# Designing a minibinder for a DUF3136 protein

How can a small helical protein grip a surface where positively charged arginines and lysines sit among hydrophobic side chains? Covering nonpolar groups is favorable, but taking water away from a charge is costly. A DUF3136 domain-containing protein from Cyanobacteriota poses this problem.

Target sequence: MQASATVLLERQPPKTSKRATLKRLGARYWHRLMRVGVPQQDAKELAIAVLRYSHLDCRPSSEEKRLIGRYCRHLGAVGLWHLELLLGS

Starting binder: SEERRARIAAIAYRILKRNPDDPEAIEFARRLLEENPSSPEEVEAMEDLAILLTPEGRKQFRDFMRSINKELGGSPEEDEADLERLVRRVRRRQ

All structures and outcomes here are computed predictions about the interface, not measurements. Each round mutates the parent sequence, the best design so far. Residues belong to the binder unless marked as the target's.

## Round 1: A to G at position 10, L to D at position 49

Problem: What follows when helix 1 loses a methyl group and helix 4 gains an acid?

Solution: Predicted affinity increases, and both mutations are kept. Neither position had a steady contact; now G10 grazes target C72 and R73, while D49 still has none. The binder shifts and R5 hydrogen-bonds to the backbone of target G76 and A77, so the benefit may be indirect.

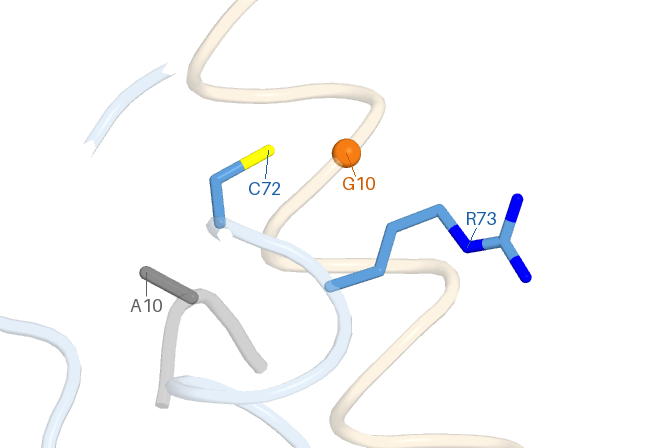
A to G at position 10 near target C72 and R73, old binder laid onto the new pose, with old side chain gray, new orange and target blue. Here and below, any dashes link polar atoms that lie close in one sampled model; the description keeps to bonds found in a majority of the models.

## Round 2: E to Y at position 42, I to W at position 51, S to T at position 67

Problem: How do two new aromatic rings and a branched alcohol fare?

Solution: The modelled interaction gets stronger, and all three join the parent sequence. Position 42, previously unengaged, meets target L25 and H55. W51 in helix 4 adds target A27 to its contact with target H31, and T67 preserves the hydrogen bond to target K44. Broader packing plausibly helps.

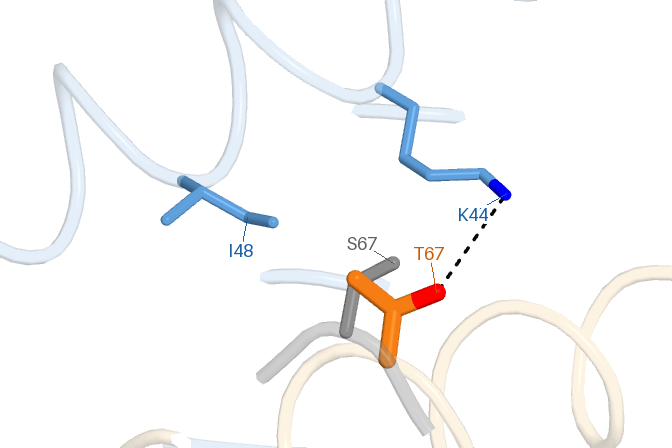
S to T at position 67, with target K44 and I48.

## Round 3: E to D at position 41, Y to F at position 42, Q to F at position 60

Problem: What about trimming two helix 3 side chains and enlarging one in helix 5?

Solution: Predicted affinity decreases. Position 41 releases target G79, and F42 leaves target L25 and H55, only brushing target V78. F60 keeps target W30 but trades target M34 for Q40.

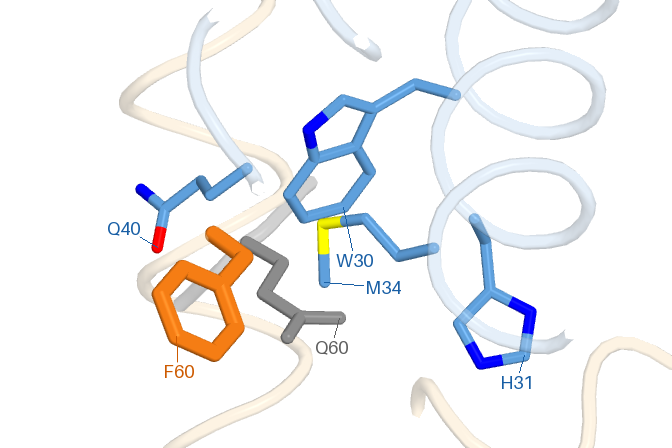
Q to F at position 60, with target W30, H31, M34 and Q40.

## Round 4: T to D at position 67, G to Y at position 73

Problem: What do an acid in helix 5 and a ring in the following loop do?

Solution: The modelled interaction gets much weaker, although D67 turns the hydrogen bond with target K44 into a salt bridge. Y73 touches target P13 but loses glycine's backbone hydrogen bond to target K23. The loop may need glycine's flexibility.

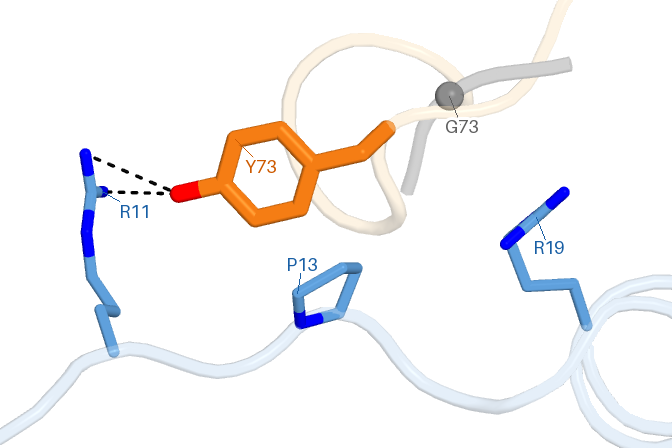
G to Y at position 73, with target R11, P13 and R19.

## Round 5: D to A at position 48, T to K at position 67, I to F at position 68

Problem: How does a more positive binder with a bulkier helix 5 fare?

Solution: Predicted affinity decreases sharply, and the binder docks differently. A48 touches target H31 but cannot keep the salt bridge to target R35. K67 leaves target K44 for E45, perhaps repelled by like charge. F68 adds target R19 and L22 to isoleucine's contacts.

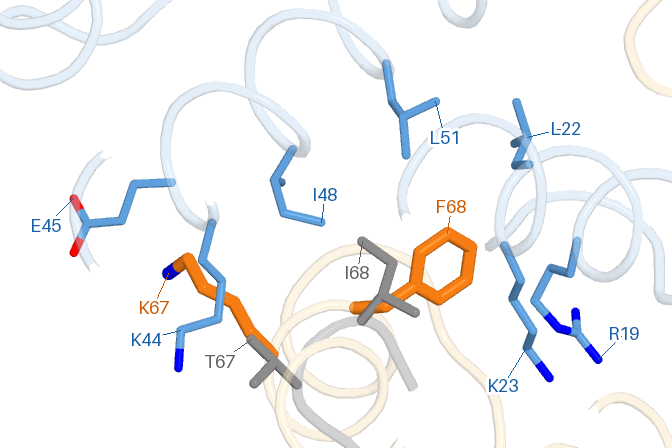
I to F at position 68 and T to K at position 67, with target K23, K44, E45 and I48.

## Round 6: Q to V at position 60, D to A at position 82

Problem: What if two polar side chains become small and nonpolar?

Solution: The modelled interaction weakens. V60 lies against target W30 and M34, as glutamine did. In helix 6, A82 gives up packing and a salt bridge with target R24, the likelier cost.

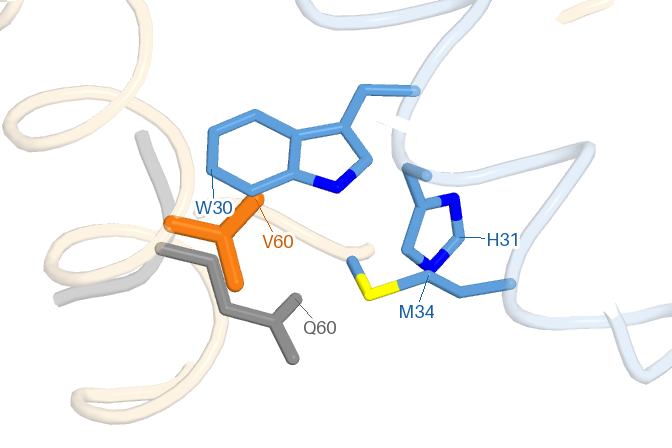
Q to V at position 60, with target W30, H31 and M34.

## Round 7: D to L at position 49, L to E at position 72

Problem: Does moving a negative charge from helix 4 to helix 5 matter?

Solution: Predicted affinity decreases greatly. In the parent sequence, D49 now pairs with target R28 and L72 rests against target R19. The variant cannot be placed reliably, so its contacts offer no explanation.

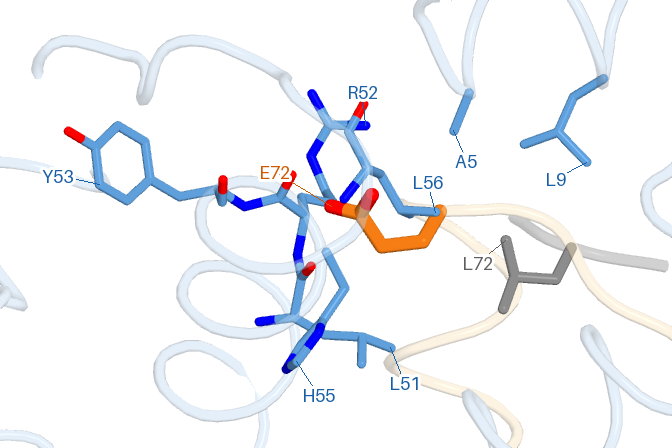
L to E at position 72, laid onto the earlier pose, near target L51, R52 and L56.

## Round 8: E to A at position 3, D to P at position 48, F to M at position 64

Problem: What comes of replacing two acids and an aromatic ring?

Solution: A weaker modelled interaction results. Positions 3 and 48 lose their salt bridges to target R24 and R35, respectively. M64 retains phenylalanine's partners, target G26, A27, W30, K44 and I48, though a flexible chain may fill that space less well.

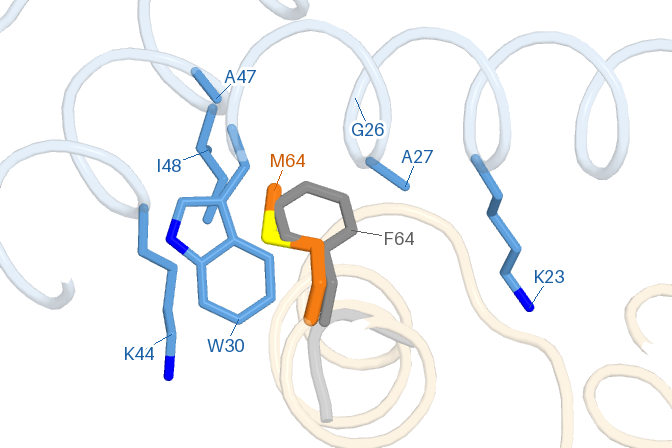
F to M at position 64, with target G26, A27, W30, K44 and I48.

## Round 9: Y to F at position 42, D to S at position 49

Problem: What if helix 3 sheds a hydroxyl and helix 4 a charge?

Solution: Predicted affinity decreases. F42 no longer reaches target L25 and H55, and neutral S49 loses the salt bridge to target R28. Either loss could be responsible.

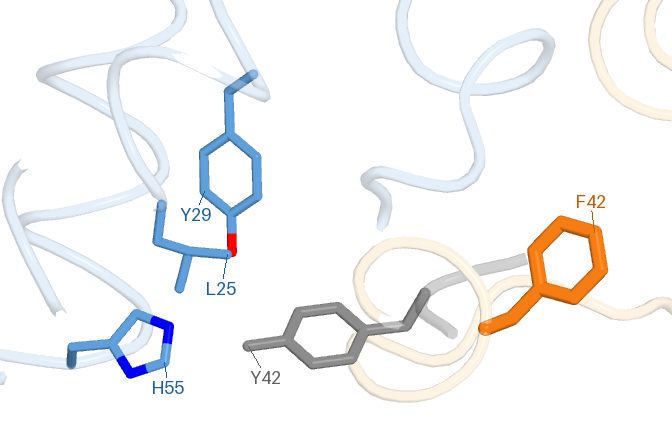
Y to F at position 42, with target L25, Y29 and H55.

## Round 10: Y to E at position 42, D to E at position 48, W to E at position 51

Problem: How does this basic surface receive three glutamates?

Solution: The modelled interaction gets weaker, even though E48 pairs with target R32 as well as R35. E42 loses tyrosine's contacts, and E51 merely skims target H31, where tryptophan covered target A27 and H31. Added charge apparently fails to repay lost packing.

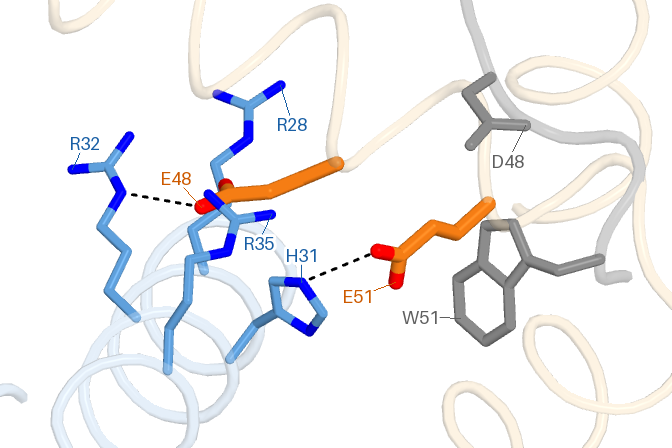
D to E at position 48 and W to E at position 51, old binder laid onto the new pose, with target R28, H31, R32 and R35.

## Round 11: A to Q at position 45, M to E at position 46

Problem: What happens when two neighbors in helix 3 turn polar?

Solution: Predicted affinity is about unchanged, and the parent sequence stays. Q45 loses alanine's faint contacts. E46 exchanges methionine's contacts with target L25 and R28 for a salt bridge to target R32, possibly an even trade.

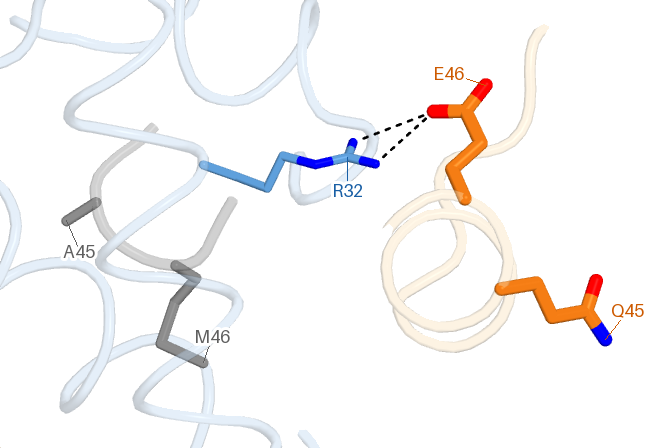
M to E at position 46 and A to Q at position 45, old binder laid onto the new pose, with target R32.

## Round 12: D to M at position 49, D to L at position 82

Problem: How do hydrophobic side chains compare with these aspartates?

Solution: They weaken the modelled interaction. M49 still touches target R28, without the salt bridge, and L82 meets target A20 instead of pairing with target R24. Nonpolar contact seems a poor substitute for these charge pairs.

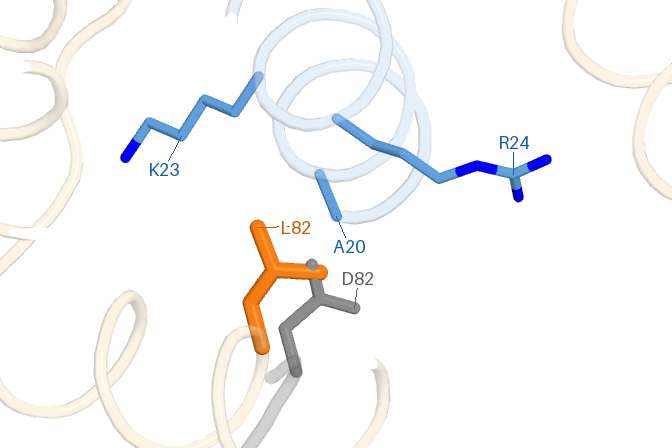
D to L at position 82, with target A20, K23 and R24.

## Round 13: S to P at position 38, Q to L at position 60

Problem: What do a loop proline and a helix 5 leucine bring?

Solution: Predicted affinity increases, and both are carried forward. P38 meets target G79, where serine had no steady partner. L60 loses target M34 but keeps target W30, whose ring may favor a nonpolar neighbor. The shifted binder also brings E2 and R5 against target A77. Neither mutation can be credited alone.

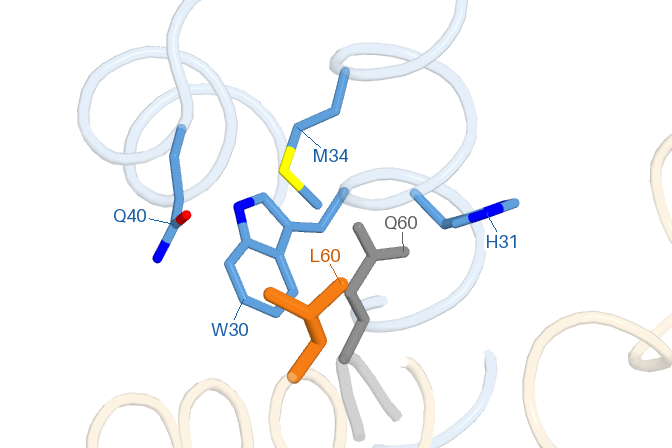
Q to L at position 60, with target W30, H31, M34 and Q40.

## Round 14: R to Y at position 5, L to R at position 60

Problem: What if arginine leaves helix 1 and appears in helix 5?

Solution: The modelled interaction gets weaker. Y5 touches target G76 but loses arginine's hydrogen bonds to the backbone of target G76 and A77. R60 stays against target W30, where charge may be less welcome than leucine.

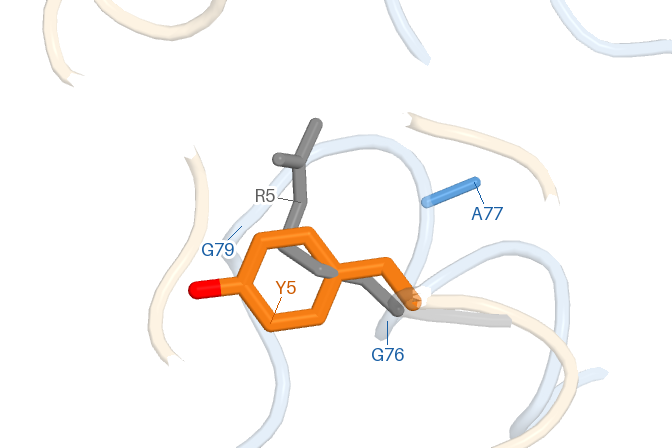
R to Y at position 5, with target G76, A77 and G79.

## Round 15: M to E at position 46, T to W at position 67, I to L at position 68

Problem: What results from adding an acid and replacing two β-branched residues?

Solution: Predicted affinity decreases steeply. Position 46 trades packing against target R32 for a salt bridge to target R28. L68 keeps target K23 and I48 as partners. W67 loses threonine's hydrogen bond to target K44, and D63 parts from target W30 and K44, which suggests crowding.

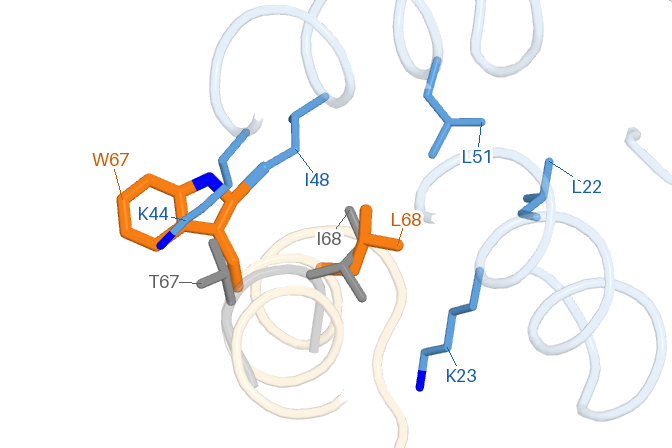
I to L at position 68 and T to W at position 67, with target K23, K44 and I48.

## Round 16: E to R at position 2, D to E at position 49, E to Q at position 71

Problem: What if one acid is reversed in charge, one lengthened and one neutralized?

Solution: The modelled interaction becomes far weaker. These positions lose their salt bridges to target R35, R28 and R52, respectively, though Q71 hydrogen-bonds to the last. E49 disengages despite keeping its charge, so geometry probably matters too.

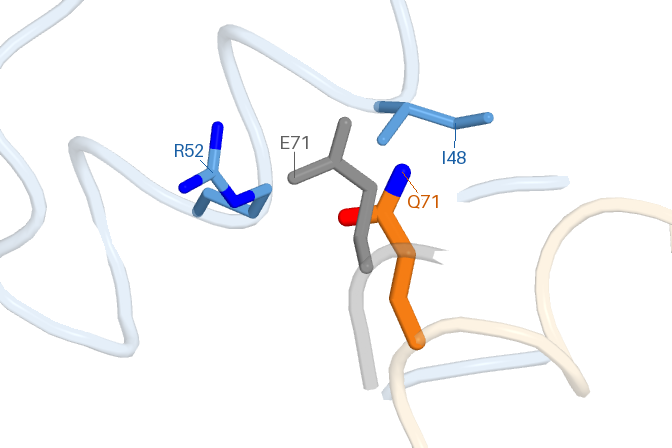
E to Q at position 71, with target I48 and R52.

## Round 17: Y to E at position 42, L to Y at position 86

Problem: What follows when helix 3 loses a tyrosine and helix 6 gains one?

Solution: Predicted affinity holds roughly level, and neither mutation is kept. Y86 rests against target R24, as leucine did. E42 loses contact with target R35, A77 and V78, so Y42 is either dispensable here or its loss is offset.

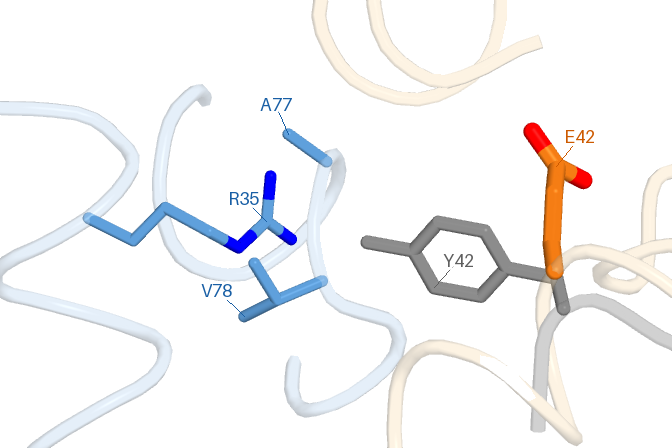
Y to E at position 42, with target R35, A77 and V78.

## Round 18: E to Y at position 2, M to Q at position 46

Problem: How do a ring in helix 1 and an amide in helix 3 fare?

Solution: Predicted affinity decreases. Q46 stays against target R32 and adds a hydrogen bond to target V78's backbone. Y2 touches target V36 and A77 but forfeits the salt bridge to target R35, perhaps the larger effect.

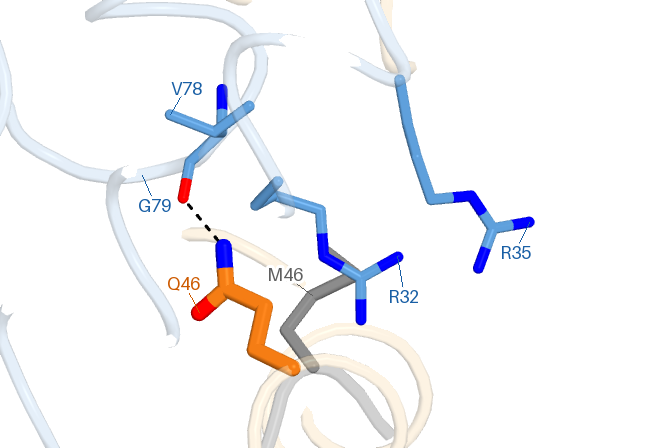
M to Q at position 46, with target R32, R35, V78 and G79.

## What this target wants from a binder

The best design comes from round 13 and also carries the mutations of rounds 1 and 2. Its predicted affinity is far above that of the start.

Final binder: SEERRARIAGIAYRILKRNPDDPEAIEFARRLLEENPPSPEYVEAMEDDAWLLTPEGRKLFRDFMRTINKELGGSPEEDEADLERLVRRVRRRQ

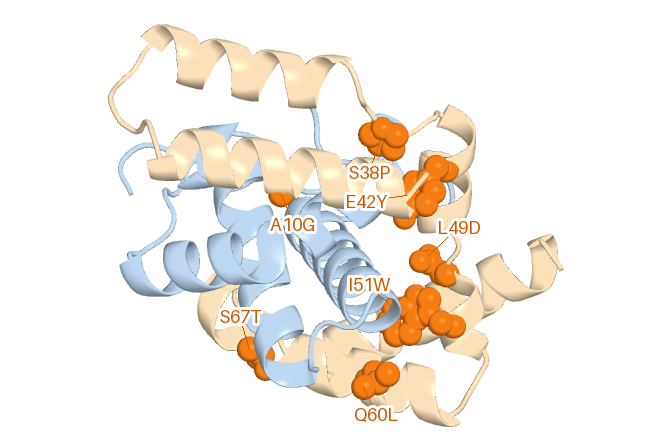
The final complex, target pale blue and binder pale orange, with side chains that differ from the start as orange spheres.

The predictions favor hydrophobic W51, L60, F64 and I68 over the patch around target A27, W30 and I48, with small, hydrogen-bonding T67 beside target K44. On a second patch, R5 donates hydrogen bonds to the backbone of target G76 and A77, P38 meets target G79, and the unmutated Y13 and L33 lie against target W81.

They also favor well-placed acids: E2, D49 and E71 opposite target R35, R28 and R52. Every variant replacing D49 or D82 has lower predicted affinity, although D82 has no steady contact in the final model.

They disfavor removing those acids, putting bulk or charge at position 67, and introducing charge at positions 51, 60 or 72. Because every round combines mutations, each single-position preference remains an inference.